# Design review: a nanobody against the thioesterase YigI

The nanobody covers a patch of YigI built mostly from loops: the N-terminus with its adjoining helix, a central loop in which prolines alternate with charged residues, and the C-terminal tail. YigI is a medium/long-chain acyl-CoA thioesterase, here from Rhodobacterales.

Target sequence: MTMTPADAQSVLEHAFAPWVKALDLTITDISPQGATLTMPITDDLARIGGIISGQALAAMADTSMVFAAMGFLGEPKPVATTNLDTVFLRPGTGDLIRCDAEIVRAGKALIFCRASMTAMPSDKLVATATATFFLPS

Starting nanobody: QLQLVESGGGLVQPGGSLRLSCEASGSTDSIILNAWYRQAPGKQRELVAWIFLGILTRYADSVKGRFTISRDNAKNTVYLQMNSLRPEDTAIYYCAAFTLSEEGLEEHWGKGTPVTVSS

A model of the two together, with the target as the first chain:
């Protein structure tokens, strides 16, 4: 059983906090291996110089990796983030950020994920992240 | 202390129908996902259907169009309507509920209800 981008978008709309939804995230792909999301660089999310805020990048990364975990599970099972580590590499400017989240390893209790965040259209890597999610069992 | 009790299983001929029930008792307010799984003899347990927050449903390809998951919030009961049953649907069916609360993330399972489809 595989979640679709439409399923994932509906989960985001109905189950996530309003401030997370204010990022205007779009799930463009989801599979057992990971998820791809986009976030527009808007005036509400940008700082001086049109640079996407680090807080927005961290929230995008956490959310994208949650959807990678759901893609692996094939269902919107609740998971808990136990850690999130985000490394900011470049100022994020342009039209949008693309986050490619992937499963690194999945066990019975823990799912390990990583993500890369790329500014578009320049195609420059602006941040990376890792996270671990706890599964109820 | 959420408890789940399945019922409605039994023996049925191919092409027949059964309705499984999963009644939840105890602290039901925190349930965000309900699911039905099944396990045939000698096979791994597989996901059959899920219902998320009472609004979004999804089915395994092998049961799509034949099975319907639904939830009655007033009765704290989740149903699996199984139509056009086939011998390959023979399994023990388990309901599961997944909760998110101040107590954390929890997974709750029923004991299972057997379904046998045979000619």
């Amino acid at each position: 059983m595989t979640m679709t981008p439409a399923d994932a978008q509906s989960v985001l709309e109905h189950a996530f906090a309003p401030w997370v939804k204010a990022l205007d995230l779009t799930i463009t792909d989801i599979s057992p291996q990971g998820a791809t999301l986009t976030m527009p660089i808007t005036d509400d999310l940008a700082r001086i110089g049109g640079i996407i805020s680090g807080q927005a990048l961290a929230a995008m990364a956490d959310t994208s990796m949650v959807f990678a975990a759901m893609g692996f599970l094939g269902e919107p099972k609740p998971v808990a983030t136990t850690n999130l580590d985000t490394v900011f590499l470049r100022p994020g400017t342009g039209d949008l950020i693309r986050c490619d989240a992937e499963i690194v390893r999945a066990g019975k209790a823990l799912i390990f994920c990583r993500a890369s965040m790329t500014a578009m259209p320049s195609d420059k890597l602006v941040a990376t992240a890792t996270a671990t999610f706890f599964l109820p069992s | 202390q959420l408890q789940l009790v399945e019922s409605g299983g039994g023996l049925v001929q191919p092409g027949g129908s059964l309705r499984l029930s999963c009644e939840a008792s105890g602290s039901t307010d925190s349930i965000i996902l309900n699911a039905w799984y099944r396990q045939a003899p000698g096979k791994q347990r597989e996901l059959v259907a899920w219902i998320f927050l009472g609004i979004l449903t999804r089915y395994a390809d092998s049961v799509k169009g034949r099975f319907t998951i639904s939830r009655d919030n007033a009765k704290n009961t989740v149903y699996l309507q199984m139509n056009s049953l086939r011998p390959e649907d023979t399994a023990i069916y388990y309901c599961a509920a997944f909760t998110l609360s101040e107590e954390g993330l929890e997974e709750h399972w029923g004991k299972g209800t057997p379904v046998t489809v045979s000619s």

Every structure and every verdict on binding here comes from computation, not from experiment. Residues are numbered sequentially along each chain, without an antibody numbering scheme.

In the starting model, the binder's CDR1 lies against the target's central loop, Gly74 to Val79. CDR2 reaches from that loop to the target's N-terminus and helix, while CDR3 spans the loop and the tail. Each candidate is made from the working design, the best one so far, and compared with it.

## 1. F98E

The CDR3 swap F98E scores below the starting design. The binder's Phe98 rests against target Lys77 and Pro78, and with glutamate there the complex cannot be modelled with confidence. A carboxylate could in principle pair with the lysine, but the result suggests that a ring against the proline and the lysine's hydrocarbon stem is worth more. Phe98 stays.

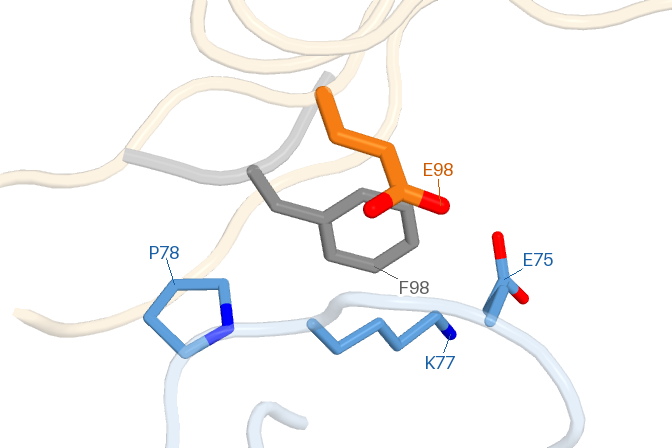
The F98E swap beside target Glu75, Lys77 and Pro78, with the old side chain in gray, the new one in orange and the target's residues in blue. The close-ups each come from a single predicted structure, whose polar contacts are dashed; only those that persist from model to model count as bonds in the text.

## 2. L33M

With L33M in CDR1, predicted affinity decreases. The binder's Leu33 lies along target Glu75, Pro76 and Lys77, whereas the methionine variant has no reliable placement. Both side chains are hydrophobic and similar in size, so the longer, more flexible shape of methionine may be the drawback. The swap is dropped.

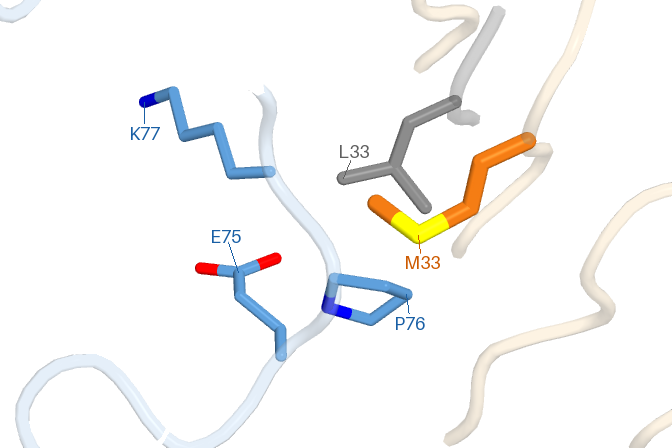
L33M next to target Glu75, Pro76 and Lys77.

## 3. R58T

R58T, in CDR2, is expected to reduce affinity. The binder's Arg58 touches target Met1 and forms a salt bridge with Asp7 on the target's helix. Threonine has neither the charge nor the reach for that pairing, which may be why the binding mode becomes uncertain. The starting sequence remains the working design.

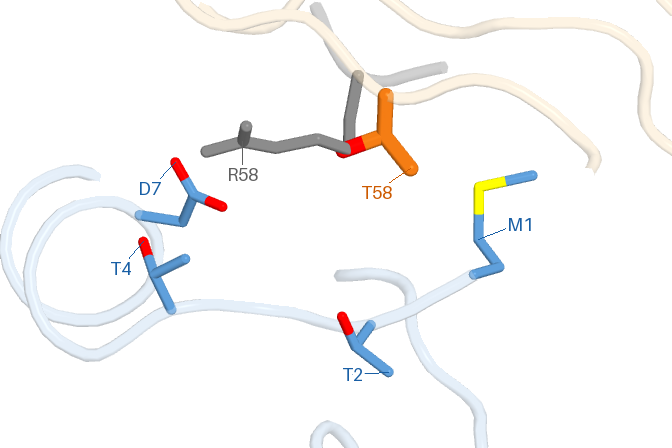
R58T with target Met1, Thr2, Thr4 and Asp7.

## 4. E107A

The CDR3 swap E107A scores above the working design. The binder's Glu107 forms a salt bridge with target Lys77 and lies against Pro136 and Ser137 in the target's tail. Alanine gives up the bridge and keeps both tail contacts.

The contacts alone do not explain the gain. An exposed salt bridge often barely repays the cost of stripping water from its charges, so a small neutral residue may sit more easily here. E107A is carried forward.

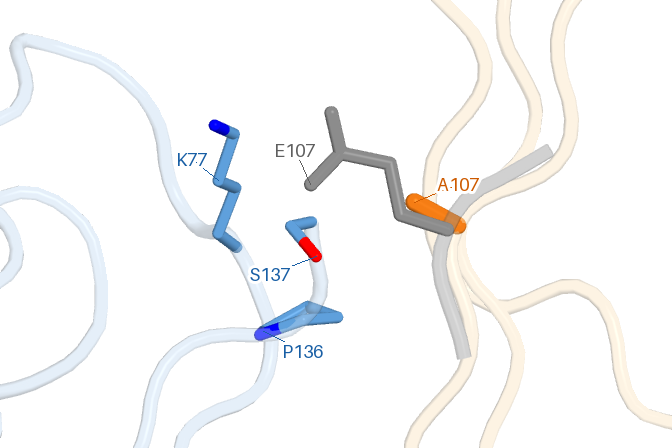
E107A beside target Lys77, Pro136 and Ser137.

## 5. F52L and R58A

Combining F52L and R58A in CDR2 has a strongly negative predicted effect. The binder's Phe52 sits between helix and loop, against target Val11, Ala15 and Pro76. Its Arg58 pairs with target Asp7 and, in the working design, hydrogen-bonds to the backbone of target Thr2.

The candidate yields no dependable complex. It removes an aromatic ring and a charge together, so their shares of the loss cannot be separated. Neither swap is kept.

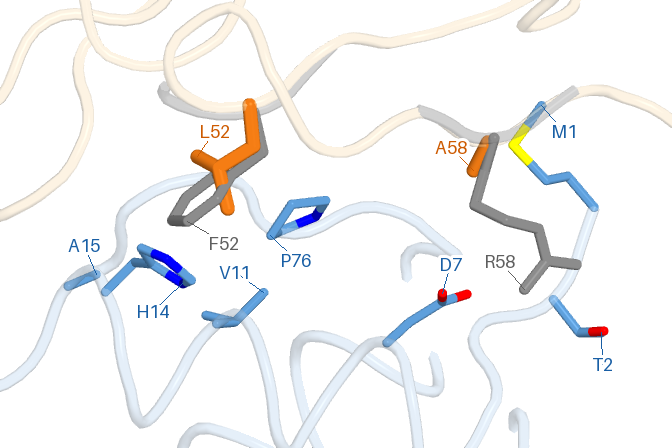
F52L and R58A, laid onto the earlier design's pose, with target Thr2, Asp7, Val11, Ala15 and Pro76.

## 6. L105D

Predicted affinity decreases sharply with L105D in CDR3. The binder's Leu105 covers a nonpolar patch formed by target Pro78, Val79, Ala80 and Pro136. The aspartate variant has no convincing docked position, probably because these side chains offer nothing to compensate a charge pulled out of water. The working design is unchanged.

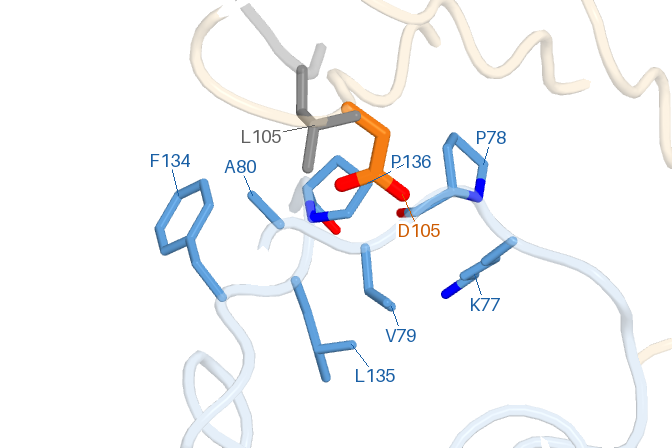
L105D, laid onto the earlier design's pose, with target Pro78, Val79, Ala80, Phe134 and Pro136.

## 7. L33I

L33I in CDR1 scores far below the working design. The binder's leucine fits against target Glu75, Pro76 and Lys77, but its isomer leaves the interface unresolved. Isoleucine branches one carbon closer to the backbone, which suggests that shape matters here beyond hydrophobicity. Leu33 is retained.

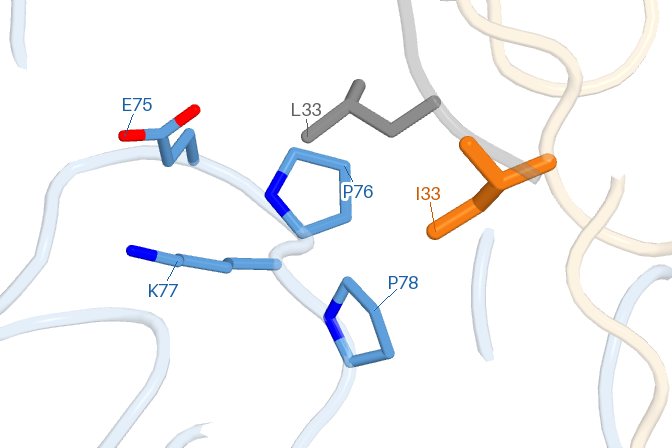
L33I beside target Glu75, Pro76, Lys77 and Pro78.

## 8. L33Y

L33Y, at the same CDR1 position, leaves predicted affinity about level. Tyrosine keeps leucine's contacts with target Glu75, Pro76 and Lys77, extends to Pro78 and adds a hydrogen bond to Glu75. The binder's Leu53 also picks up target Ala15.

In exchange, the binder's Trp50 loses its hydrogen bond to the backbone of target Gly74 and its contact with target Glu75, while binder Leu56 parts from target Asp7. The gains and losses appear to cancel, and the working design keeps leucine.

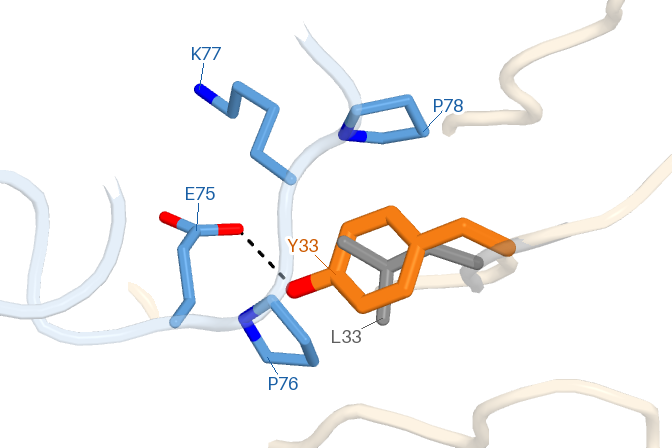
L33Y with the target loop from Glu75 to Pro78.

## 9. L33W

The CDR1 swap L33W is expected to reduce affinity greatly. Leucine's fit along target Glu75 to Lys77 gives way to a model too uncertain to read. Since tyrosine is tolerated, an aromatic ring as such is unlikely to be the trouble; the wider double ring of tryptophan may not fit. The swap is set aside.

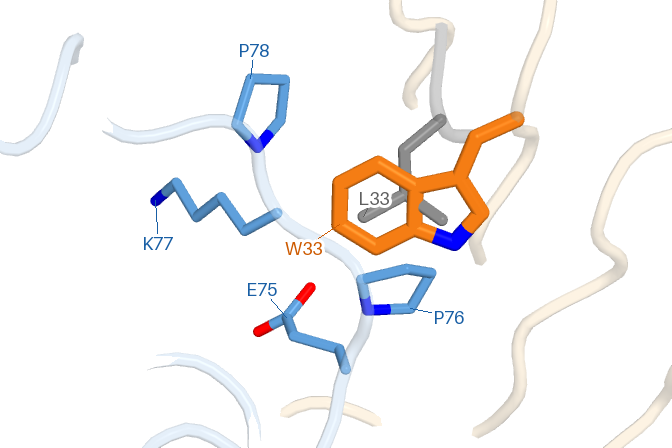
L33W next to target Glu75, Pro76, Lys77 and Pro78.

## 10. F52M

For F52M in CDR2, the predicted effect is strongly negative. The binder's Phe52 bridges target Val11, Ala15 and Pro76, and no trustworthy arrangement emerges with methionine. This single swap shows that position 52 matters in its own right. A flat, rigid ring plausibly fills the space between helix and loop better than an aliphatic chain does. Phe52 stays.

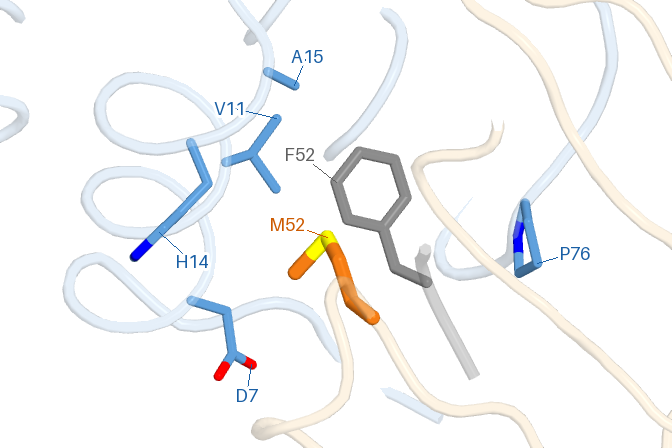
F52M among target Asp7, Val11, His14, Ala15 and Pro76.

## 11. L33T and F98Y

Together, L33T in CDR1 and F98Y in CDR3 score below the working design. The binder's Thr33 hydrogen-bonds to the backbone of target Pro76 but loses leucine's packing along Glu75 to Lys77. Its Tyr98 keeps target Lys77 and Pro78 and adds Glu75. Elsewhere, binder Phe52 gains target His14, and binder Ala107 loses target Ser137.

The lost packing at position 33 may outweigh the additions, though neither swap is tested alone. Both are discarded.

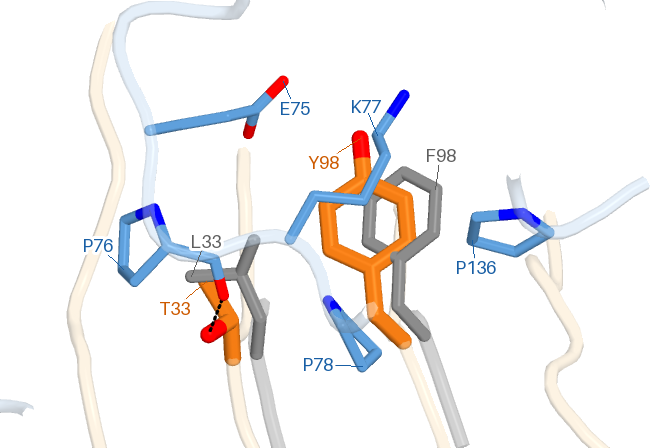
L33T and F98Y with target Glu75, Pro76, Lys77, Pro78 and Pro136.

## 12. E106G

With E106G in CDR3, predicted affinity increases. Binder residue 106 only grazes target Pro136, as either glutamate or glycine. The one other change is that binder Arg58 loses its packing against target Asp7, though not the salt bridge, so the contacts do not account for the improvement. Glycine may let CDR3 bend more comfortably, or shedding a charge may help. E106G joins E107A in the working design.

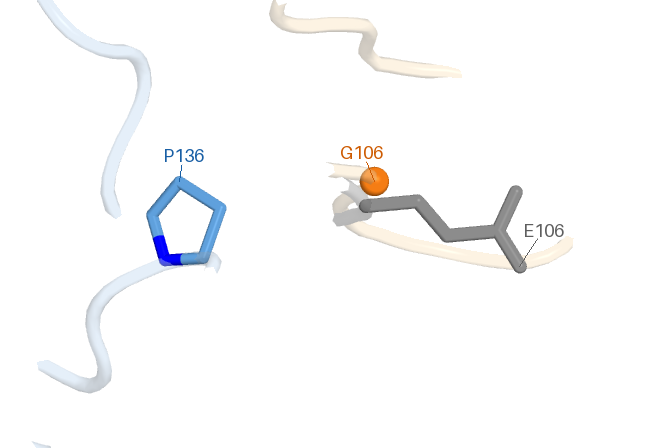
E106G near target Pro136.

## 13. L33K and W50Q

Pairing L33K in CDR1 with W50Q in CDR2 is expected to reduce affinity severely. The binder's Trp50 lies against target Met1, Glu75 and Pro76 and hydrogen-bonds to the Gly74 backbone, while its Leu33 covers the same loop. With both replaced, the nanobody cannot be positioned reliably. Flexible polar chains probably fail to replace that packing, even with target Glu75 available to the lysine, but either swap could be responsible. Neither goes forward.

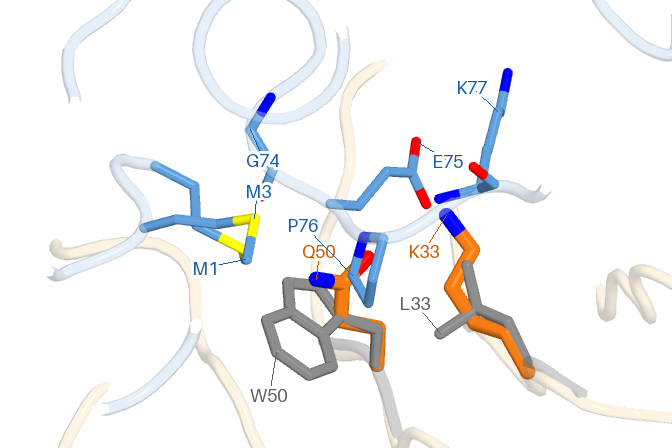
L33K and W50Q, laid onto the earlier design's pose, with target Met1, Met3 and Gly74 to Lys77.

## 14. W50R and A107F

The candidate carrying W50R in CDR2 and A107F in CDR3 scores far below the working design. No clear binding mode remains. Arginine may be a poor substitute for the indole against target Met1 and Gly74 to Pro76. Phenylalanine may also crowd target Pro136 and Ser137, where alanine fits. The two effects cannot be told apart, and the binder keeps Trp50 and Ala107.

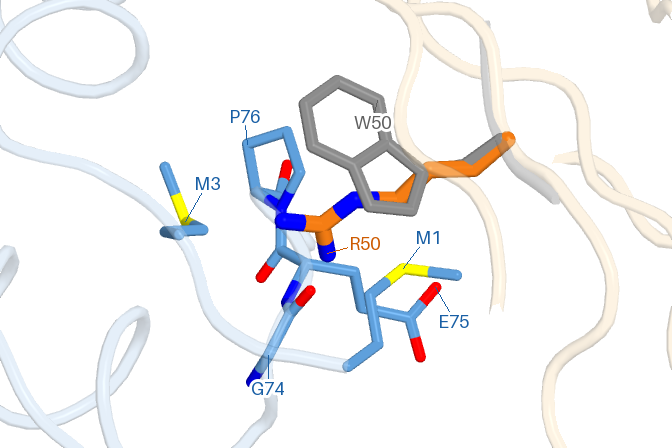
W50R, laid onto the earlier design's pose, with target Met1, Met3, Gly74, Glu75 and Pro76.

## 15. L100N and L105P

Combining L100N and L105P in CDR3 has a positive predicted effect. The binder's Leu100 has no consistent partner, whereas Asn100 rests against target Pro78. Its Pro105 still covers target Pro78, Val79, Ala80 and Pro136, but misses Phe134, which Leu105 reaches in the working design. Binder Phe98 also loses a contact with target Pro136.

Proline may stiffen CDR3 while keeping the patch nonpolar, and asparagine's new contact may contribute, but the credit belongs to the pair. Both swaps are kept.

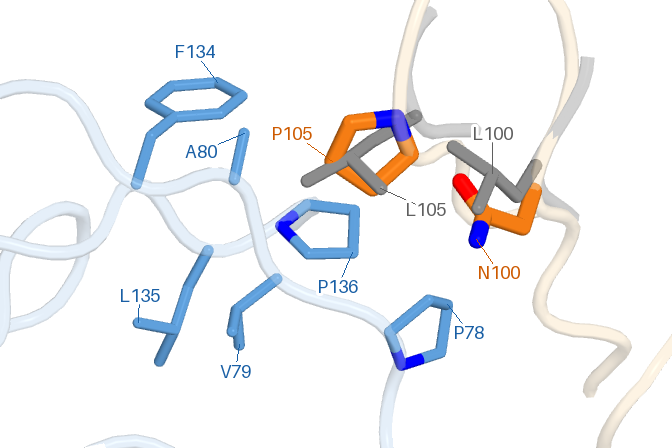
L100N and L105P with target Pro78, Val79, Ala80, Phe134 and Pro136.

## The final design

The best design carries L100N, L105P, E106G and A107 from the E107A swap, all in CDR3. It scores far above the start, and its interface is predicted with confidence. The model also shows hydrogen bonds absent from the starting complex, from binder Arg58 to target Thr4 and from the binder's framework Trp109 to the backbone of target Ser137.

Final nanobody: QLQLVESGGGLVQPGGSLRLSCEASGSTDSIILNAWYRQAPGKQRELVAWIFLGILTRYADSVKGRFTISRDNAKNTVYLQMNSLRPEDTAIYYCAAFTNSEEGPGAHWGKGTPVTVSS

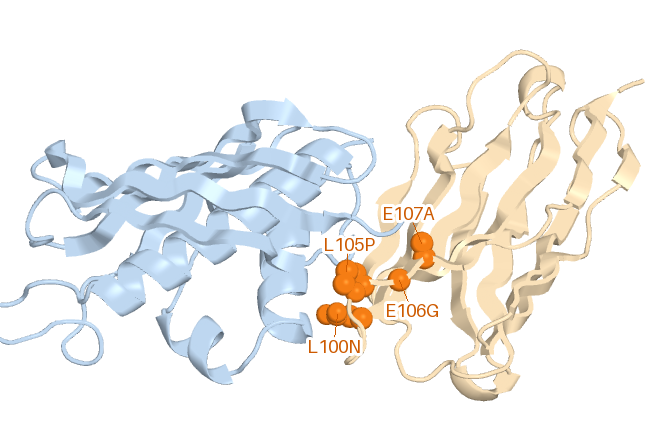
The whole final complex, with the target in pale blue, the binder in pale orange and the side chains that differ from the start as orange spheres.

## What this target wants from a binder

The predictions favor well-fitted, mostly nonpolar cover for the target's central loop, supplied by binder Leu33, Trp50 and Phe98. Position 33 is selective: tyrosine does about as well as leucine, while methionine scores lower, and isoleucine and tryptophan far lower. The case for Trp50 rests on its contacts and on paired swaps only. At the target's helix, the models favor an aromatic ring at binder position 52 and a long, positive side chain at 58 to reach target Asp7.

Toward the target's tail, they prefer a compact, uncharged stretch of CDR3: glycine at 106, alanine at 107, and proline at 105 together with asparagine at 100. They argue against acidic residues at binder positions 98 and 105, methionine at 52 and a short side chain at 58. An extra hydrogen bond or salt bridge to the central loop is no assurance of higher predicted affinity, and preserving the packing around that loop appears to matter more.